The surface this nanobody covers on its target, a bacterial MOSC domain-containing protein, consists of the C-terminal strand, the strands and loops beside it, and a leucine from a helix. Hydrophobic side chains lie there among lysines and glutamates. Every structure and outcome here is computed, and none is measured.

Target sequence: MAKMAFNMVFTKHPNGTYEPSRKVKLGKELSGPGKYFSHSNYFGPINIADLSGCEIEAVEEGDTLVIKEFS

Starting nanobody, numbered sequentially along the chain: QVQLQESGGGLVQAGGSLRLSCAASGSSISLYYMGWYRQAPGKQRELVAVISDDLRIYADSVKGRFTISRDNAKNTVYLQMDSLRPEDTAVYYCNAMDIENPDVQYWGQGTQVTVSS

At the outset, binder Arg56 and Tyr58 in CDR2 pair backbone to backbone with the target strand carrying Lys68 and Phe70. CDR1 and CDR3 meet target Lys28 and Pro45, while framework residues Asp60 and Lys63 reach target Gly53 and Ser71.

The first trial combines Y33L and D54E. Binder Tyr33, in CDR1, rests on target Gly27 and Pro45 and hydrogen-bonds to the Lys28 backbone; binder Asp54, in CDR2, grazes target Ile67 and Lys68. Set against the starting design, the variant shows inferior predicted binding and is dropped. It has no reliable placement on the target. Leucine lacks tyrosine's ring and hydroxyl, a plausible cause, though the substitutions are not separated.

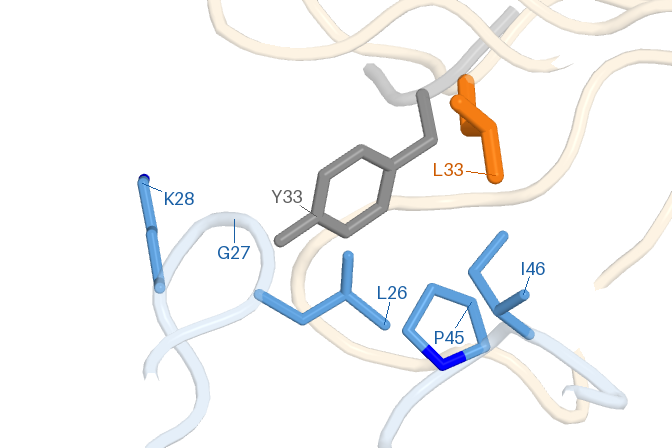
Y33L beside target Gly27, Lys28 and Pro45, with the old side chain gray, the new one orange and target residues blue. Dashes in these pictures mark polar contacts in a single prediction; the text follows the consensus of the predictions, so the two can differ.

Next come D54E, R56I and I57V, all in CDR2. Binder Asp54 is peripheral, Arg56 lies against target Glu69, and binder Ile57 sits on target Ile46, Leu51 and Phe70. The modelled association is stronger than at the start, making this the best design so far. All three new residues keep their predecessors' contacts, so contacts do not explain the gain. Beta-branched isoleucine at 56 may favor the extended backbone needed for strand pairing.

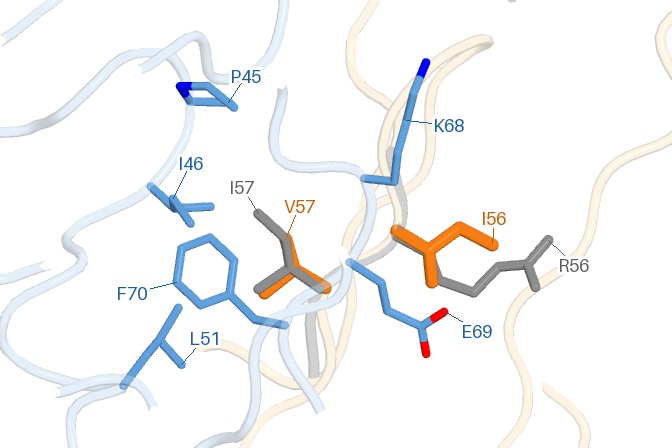
I57V and R56I with target Ile46, Leu51, Glu69 and Phe70.

On that background, L55Q is paired with V57I. Binder Leu55, in CDR2, touches target Leu26 and Pro45, and binder Val57 occupies the hydrophobic patch around target Phe70. Carrying both, the binder is predicted to be severely impaired, and no dependable pose emerges. Isoleucine at 57 is accommodated in the starting design, so suspicion falls on placing a polar glutamine against nonpolar neighbors.

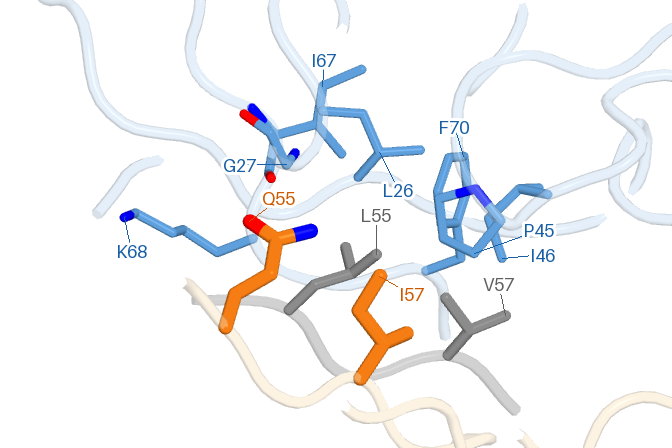
L55Q and V57I with target Leu26, Pro45, Ile46 and Phe70.

L55W and I56H replace the same leucine and binder Ile56, which pairs with the target strand and leans on its Glu69. Compared with the best design so far, computed binding is far inferior. The model cannot place the variant with confidence. Tryptophan may be too large beside target Leu26, or histidine may support the strand less well.

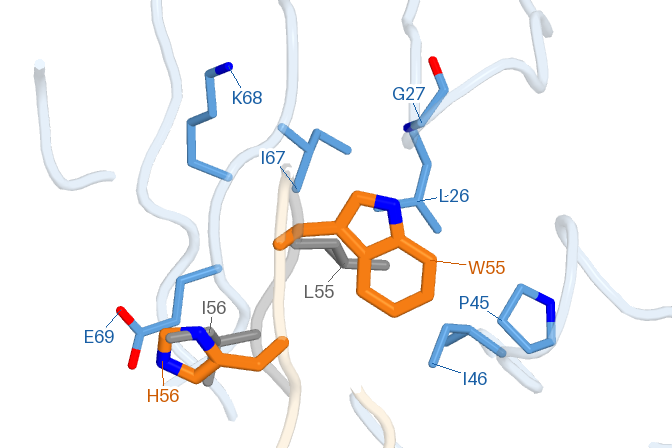
L55W and I56H near target Leu26, Pro45, Lys68 and Glu69.

The fifth trial makes E54D and Y58H. Binder Glu54 only brushes target Ile67 and Lys68, and binder Tyr58 shares a backbone hydrogen bond with target Phe70. The predicted association is about as strong as in the best design so far, which stays in place. Both contacts persist, as one would expect when one acid replaces another at the rim and a hydrogen bond uses only main-chain atoms.

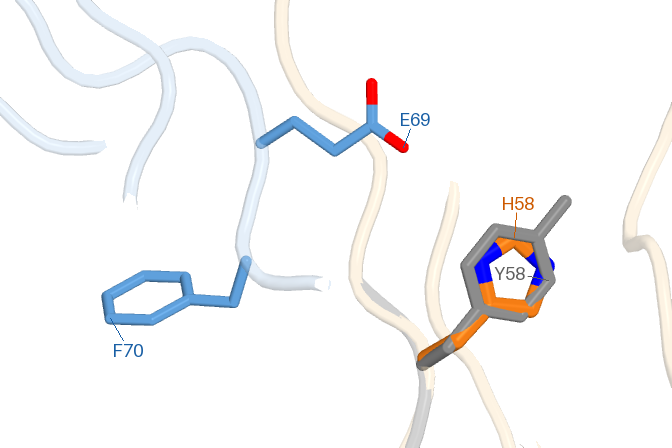
Y58H beside target Glu69 and Phe70.

Y33W, L55V and I56G together alter the binder tyrosine at the target's Lys28 backbone, the leucine on target Leu26 and the strand-pairing isoleucine. With these, the binder is greatly impaired in modelled binding and finds no convincing pose. Any could contribute: tryptophan lacks the hydroxyl, valine has less reach, and glycine makes a strand more flexible.

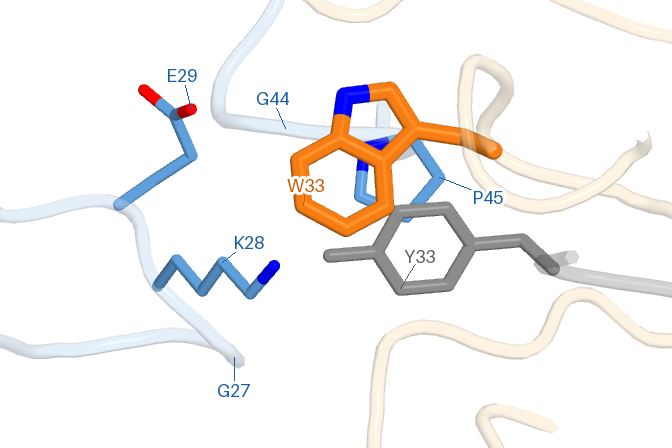
Y33W among target Gly27, Lys28, Glu29 and Pro45.

Y58H returns, now with P102L in CDR3. Binder Tyr58 holds target Phe70 through the backbone, while binder Pro102 has no lasting target contact. Predicted binding is superior to that of the best design so far, and both substitutions are kept. His58 retains the backbone bond, and Leu102 reaches target Glu29 and Gly44. Meanwhile binder Leu55 leaves target Pro45, and binder Lys63 loses its hydrogen bond to target Ser71. The new CDR3 packing is the likelier source of the gain, since Y58H with E54D changes little, but P102L is not tested alone.

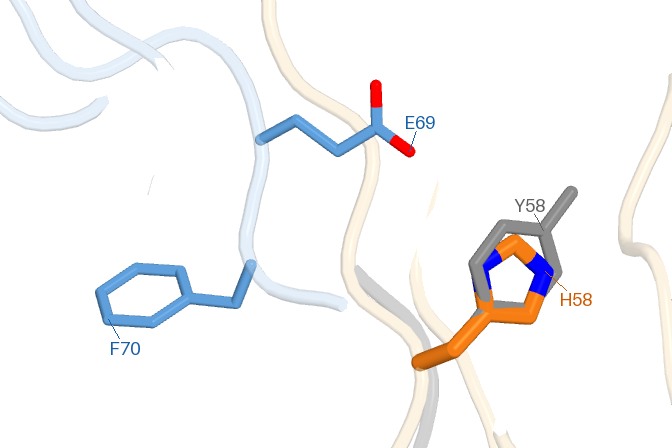
Y58H with target strand residues Glu69 and Phe70.

The eighth trial brings Y33R, V57L and A59Y. Binder Tyr33 lies over target Gly27 and Pro45, binder Val57 meets the hydrophobic patch, and CDR2's Ala59 skims target Leu51 and Cys54. The computed association is much weaker than in the best design so far, with no trustworthy pose. Larger residues at 57 and 59 could crowd target Leu51, and arginine may be a poor replacement for a ring stacked on proline.

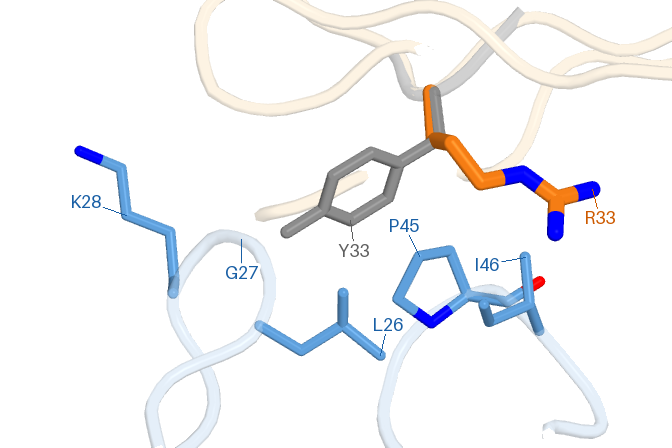
Y33R, laid onto the earlier design's pose, with target Gly27, Lys28 and Pro45.

Y33V, V57Y and L102R change the same tyrosine and valine, plus the binder leucine on target Glu29 and Gly44. So modified, the binder is predicted to be heavily impaired, and its position is uncertain. Arginine might in principle pair with target Glu29, but valine cannot make Tyr33's side-chain hydrogen bond, and tyrosine at 57 probably overfills the patch.

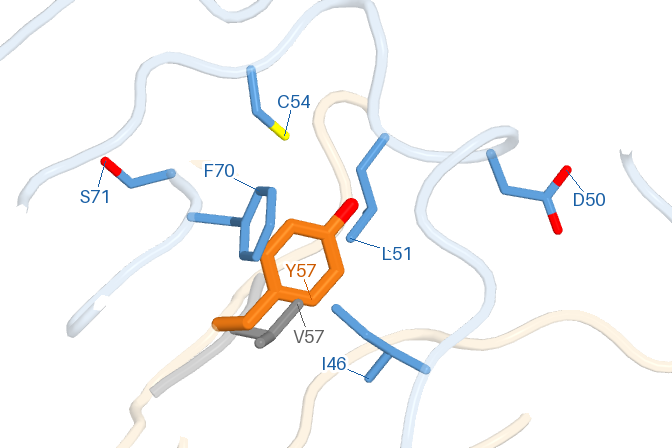
V57Y, overlaid on the earlier design's pose, with target Ile46, Leu51 and Phe70.

The tenth trial combines I56V, V57R and I99L. Binder Ile56 and Val57 lie on the target strand and hydrophobic patch, and Ile99 in CDR3 touches target Lys28. Against the best design so far, modelled binding is far inferior, and no clear pose results. Two substitutions are conservative, so I suspect V57R, which would put a long, charged side chain among hydrophobic ones.

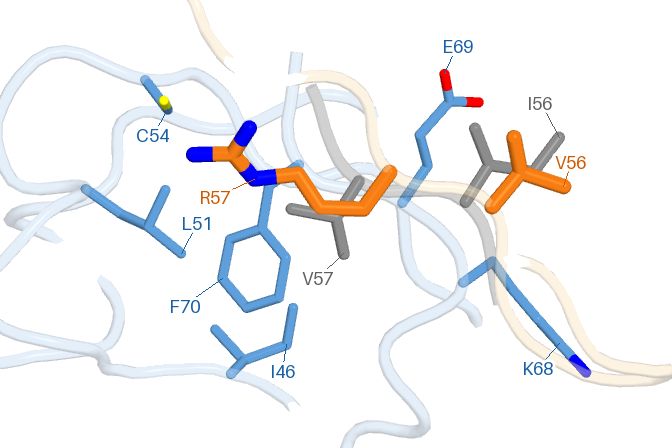
V57R and I56V with target Ile46, Leu51, Glu69 and Phe70.

Y33I and H58L replace the binder residues hydrogen-bonded to the backbones of target Lys28 and Phe70, respectively. The predicted association is much weaker than in the best design so far, again without a reliable placement. Leucine could still supply the main-chain bond at 58, which makes loss of the tyrosine the more plausible cause.

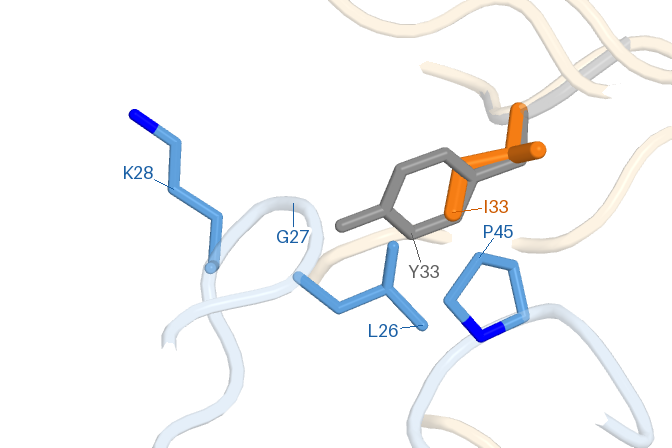
Y33I, superposed on the earlier design's pose, near target Gly27, Lys28 and Pro45.

Next are I56R, E100D and V104T. Binder Ile56 contacts target Glu69, while in CDR3 neither Val104 nor Glu100 touches the target steadily, the latter having lost its initial salt bridge to target Lys28. Carrying these, the binder is essentially unchanged in computed binding, and they are not kept. Arg56 preserves the strand contacts, Asp100 forms a salt bridge with target Lys28, and Thr104 stays clear. A gain at 100 may offset a cost at 56, or all three may matter little.

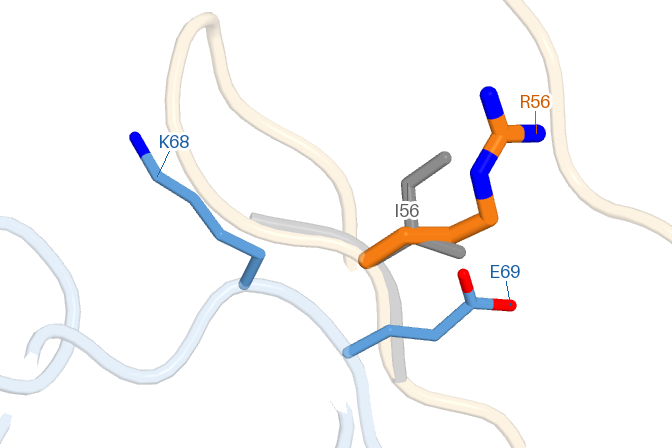
I56R beside target Lys68 and Glu69.

The thirteenth trial joins L31E, M97I and E100D. Binder Leu31, in CDR1, and Glu100 lack stable target contacts, and Met97 in CDR3 rests on target Pro45. Set against the best design so far, the variant has superior predicted binding, and all three are carried forward. Glu31 makes no steady contact, Ile97 only grazes the proline, and Asp100 pairs with target Lys28. Binder Lys63 also gains a salt bridge to target Glu55 and recovers its bond to the Ser71 backbone. These polar contacts plausibly explain the gain, though no single substitution can claim it.

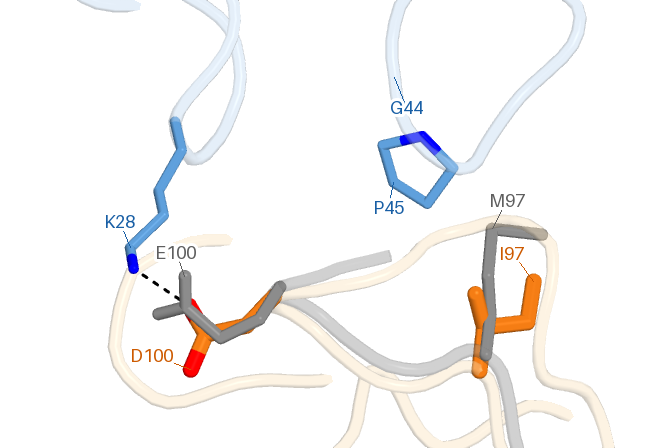
M97I and E100D with target Lys28, Gly44 and Pro45.

L55F, I56L and I97S follow. Binder Leu55 now touches just target Leu26, binder Ile56 pairs with the strand, and Ile97 brushes target Pro45. The modelled association is weaker than in the best design so far. Yet Phe55 spreads over target Leu26, Gly27, Ile46 and Lys68, and Leu56 keeps the strand contacts. Ser97 loses touch with the target, while binder Glu54 and Leu102 pick up target Gly27 and Pro45, respectively. The added packing may not repay the loss of beta-branching at 56 or nonpolar bulk at 97.

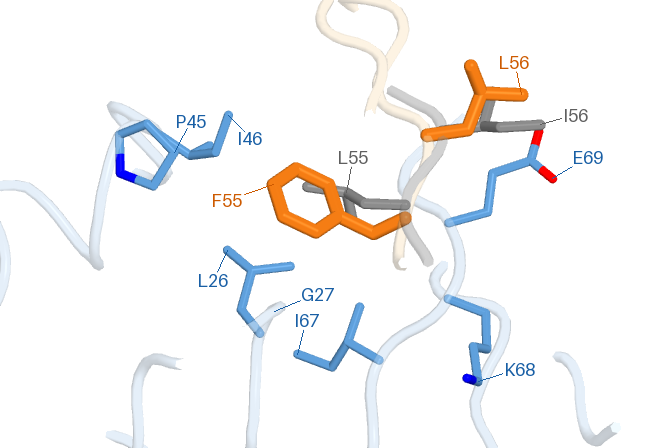
L55F and I56L with target Leu26, Gly27, Ile46, Lys68 and Glu69.

E54D and I56R restore two starting residues, replacing binder Glu54 at the rim and Ile56 on target Glu69. With them, the binder is predicted to be impaired relative to the best design so far. Asp54 gains a salt bridge to target Lys68, and Arg56 holds the strand. However, binder Lys63 trades its bonds to target Glu55 and Ser71 for one to the Gly53 backbone, which may be the cost. Each substitution has appeared in a neutral trial, so context seems to matter.

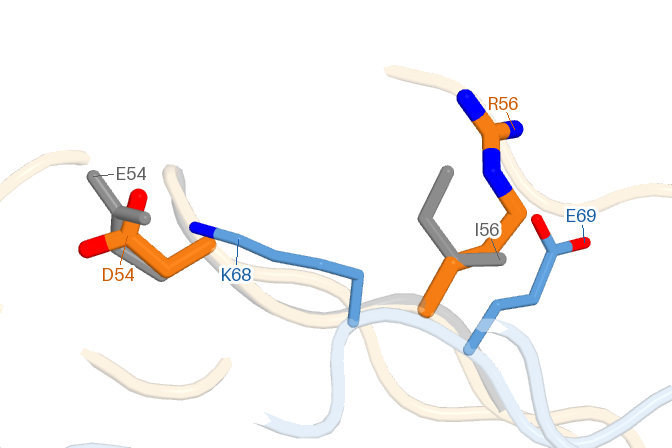
I56R and E54D near target Lys68 and Glu69.

The sixteenth trial makes Y33L, E54N and I97V. Binder Tyr33 bonds to the target's Lys28 backbone and covers its Pro45, while binder Glu54 and Ile97 make only glancing contacts. Set against the best design so far, the variant shows far inferior predicted binding, with no dependable pose. Every earlier variant lacking Tyr33 shares that uncertainty, which points to the tyrosine, although it has not been changed alone.

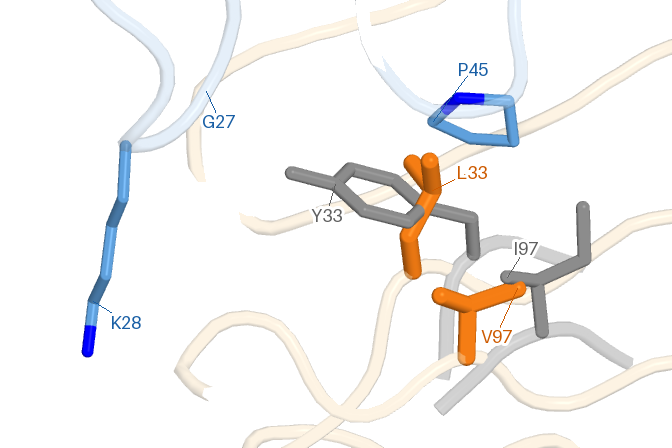
Y33L and I97V with target Gly27, Lys28 and Pro45.

E54Y, I56R and D100E replace the binder glutamate skimming target Ile67 and Lys68, the isoleucine on the target strand and the aspartate paired with target Lys28. The computed association is much weaker than in the best design so far, and the variant is not kept. Tyr54 remains peripheral, Arg56 keeps the strand contacts, and Glu100 keeps the salt bridge, but binder Lys63 again loses its bonds to target Glu55 and Ser71. That loss may contribute, although the contacts do not explain so large a drop.

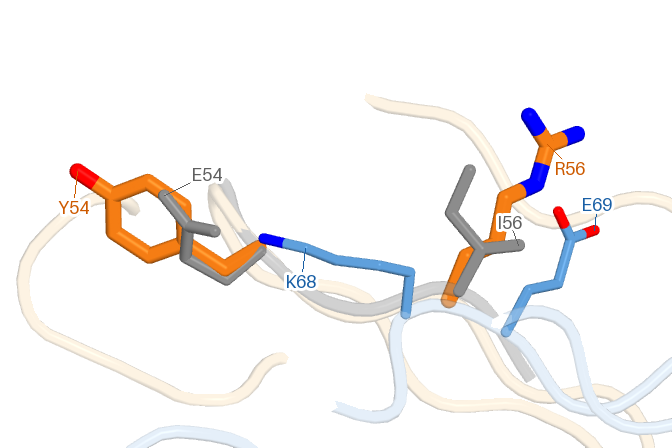
I56R and E54Y beside target Lys68 and Glu69.

The best design overall is that of the thirteenth trial, which carries L31E, D54E, R56I, I57V, Y58H, M97I, E100D and P102L. It is predicted to bind far better than the start, with moderate confidence in the modelled interface.

Final sequence: QVQLQESGGGLVQAGGSLRLSCAASGSSISEYYMGWYRQAPGKQRELVAVISDELIVHADSVKGRFTISRDNAKNTVYLQMDSLRPEDTAVYYCNAIDIDNLDVQYWGQGTQVTVSS

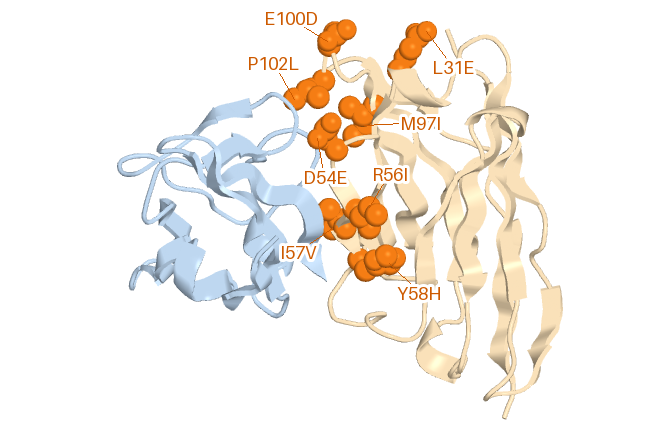
The final complex, with the target pale blue, the binder pale orange and side chains that differ from the start as orange spheres.

The predictions favor a binder whose CDR2 pairs with the backbone of target Lys68 and Phe70, with isoleucine at 56 and either histidine or tyrosine at 58. They favor a compact hydrophobic residue at 57 on target Ile46, Leu51 and Phe70, leucine at 55 against target Leu26, and tyrosine at 33 for target Pro45 and the Lys28 backbone. Around this core, binder Ile99 and Asp100 engage target Lys28, binder Leu102 covers target Glu29 and Gly44, and binder Lys63 reaches target Glu55 and Ser71. Judging from substitutions made in combination, the things to avoid are replacing binder Tyr33 or Leu55, putting bulk or charge at 57, and loosening the strand at 56.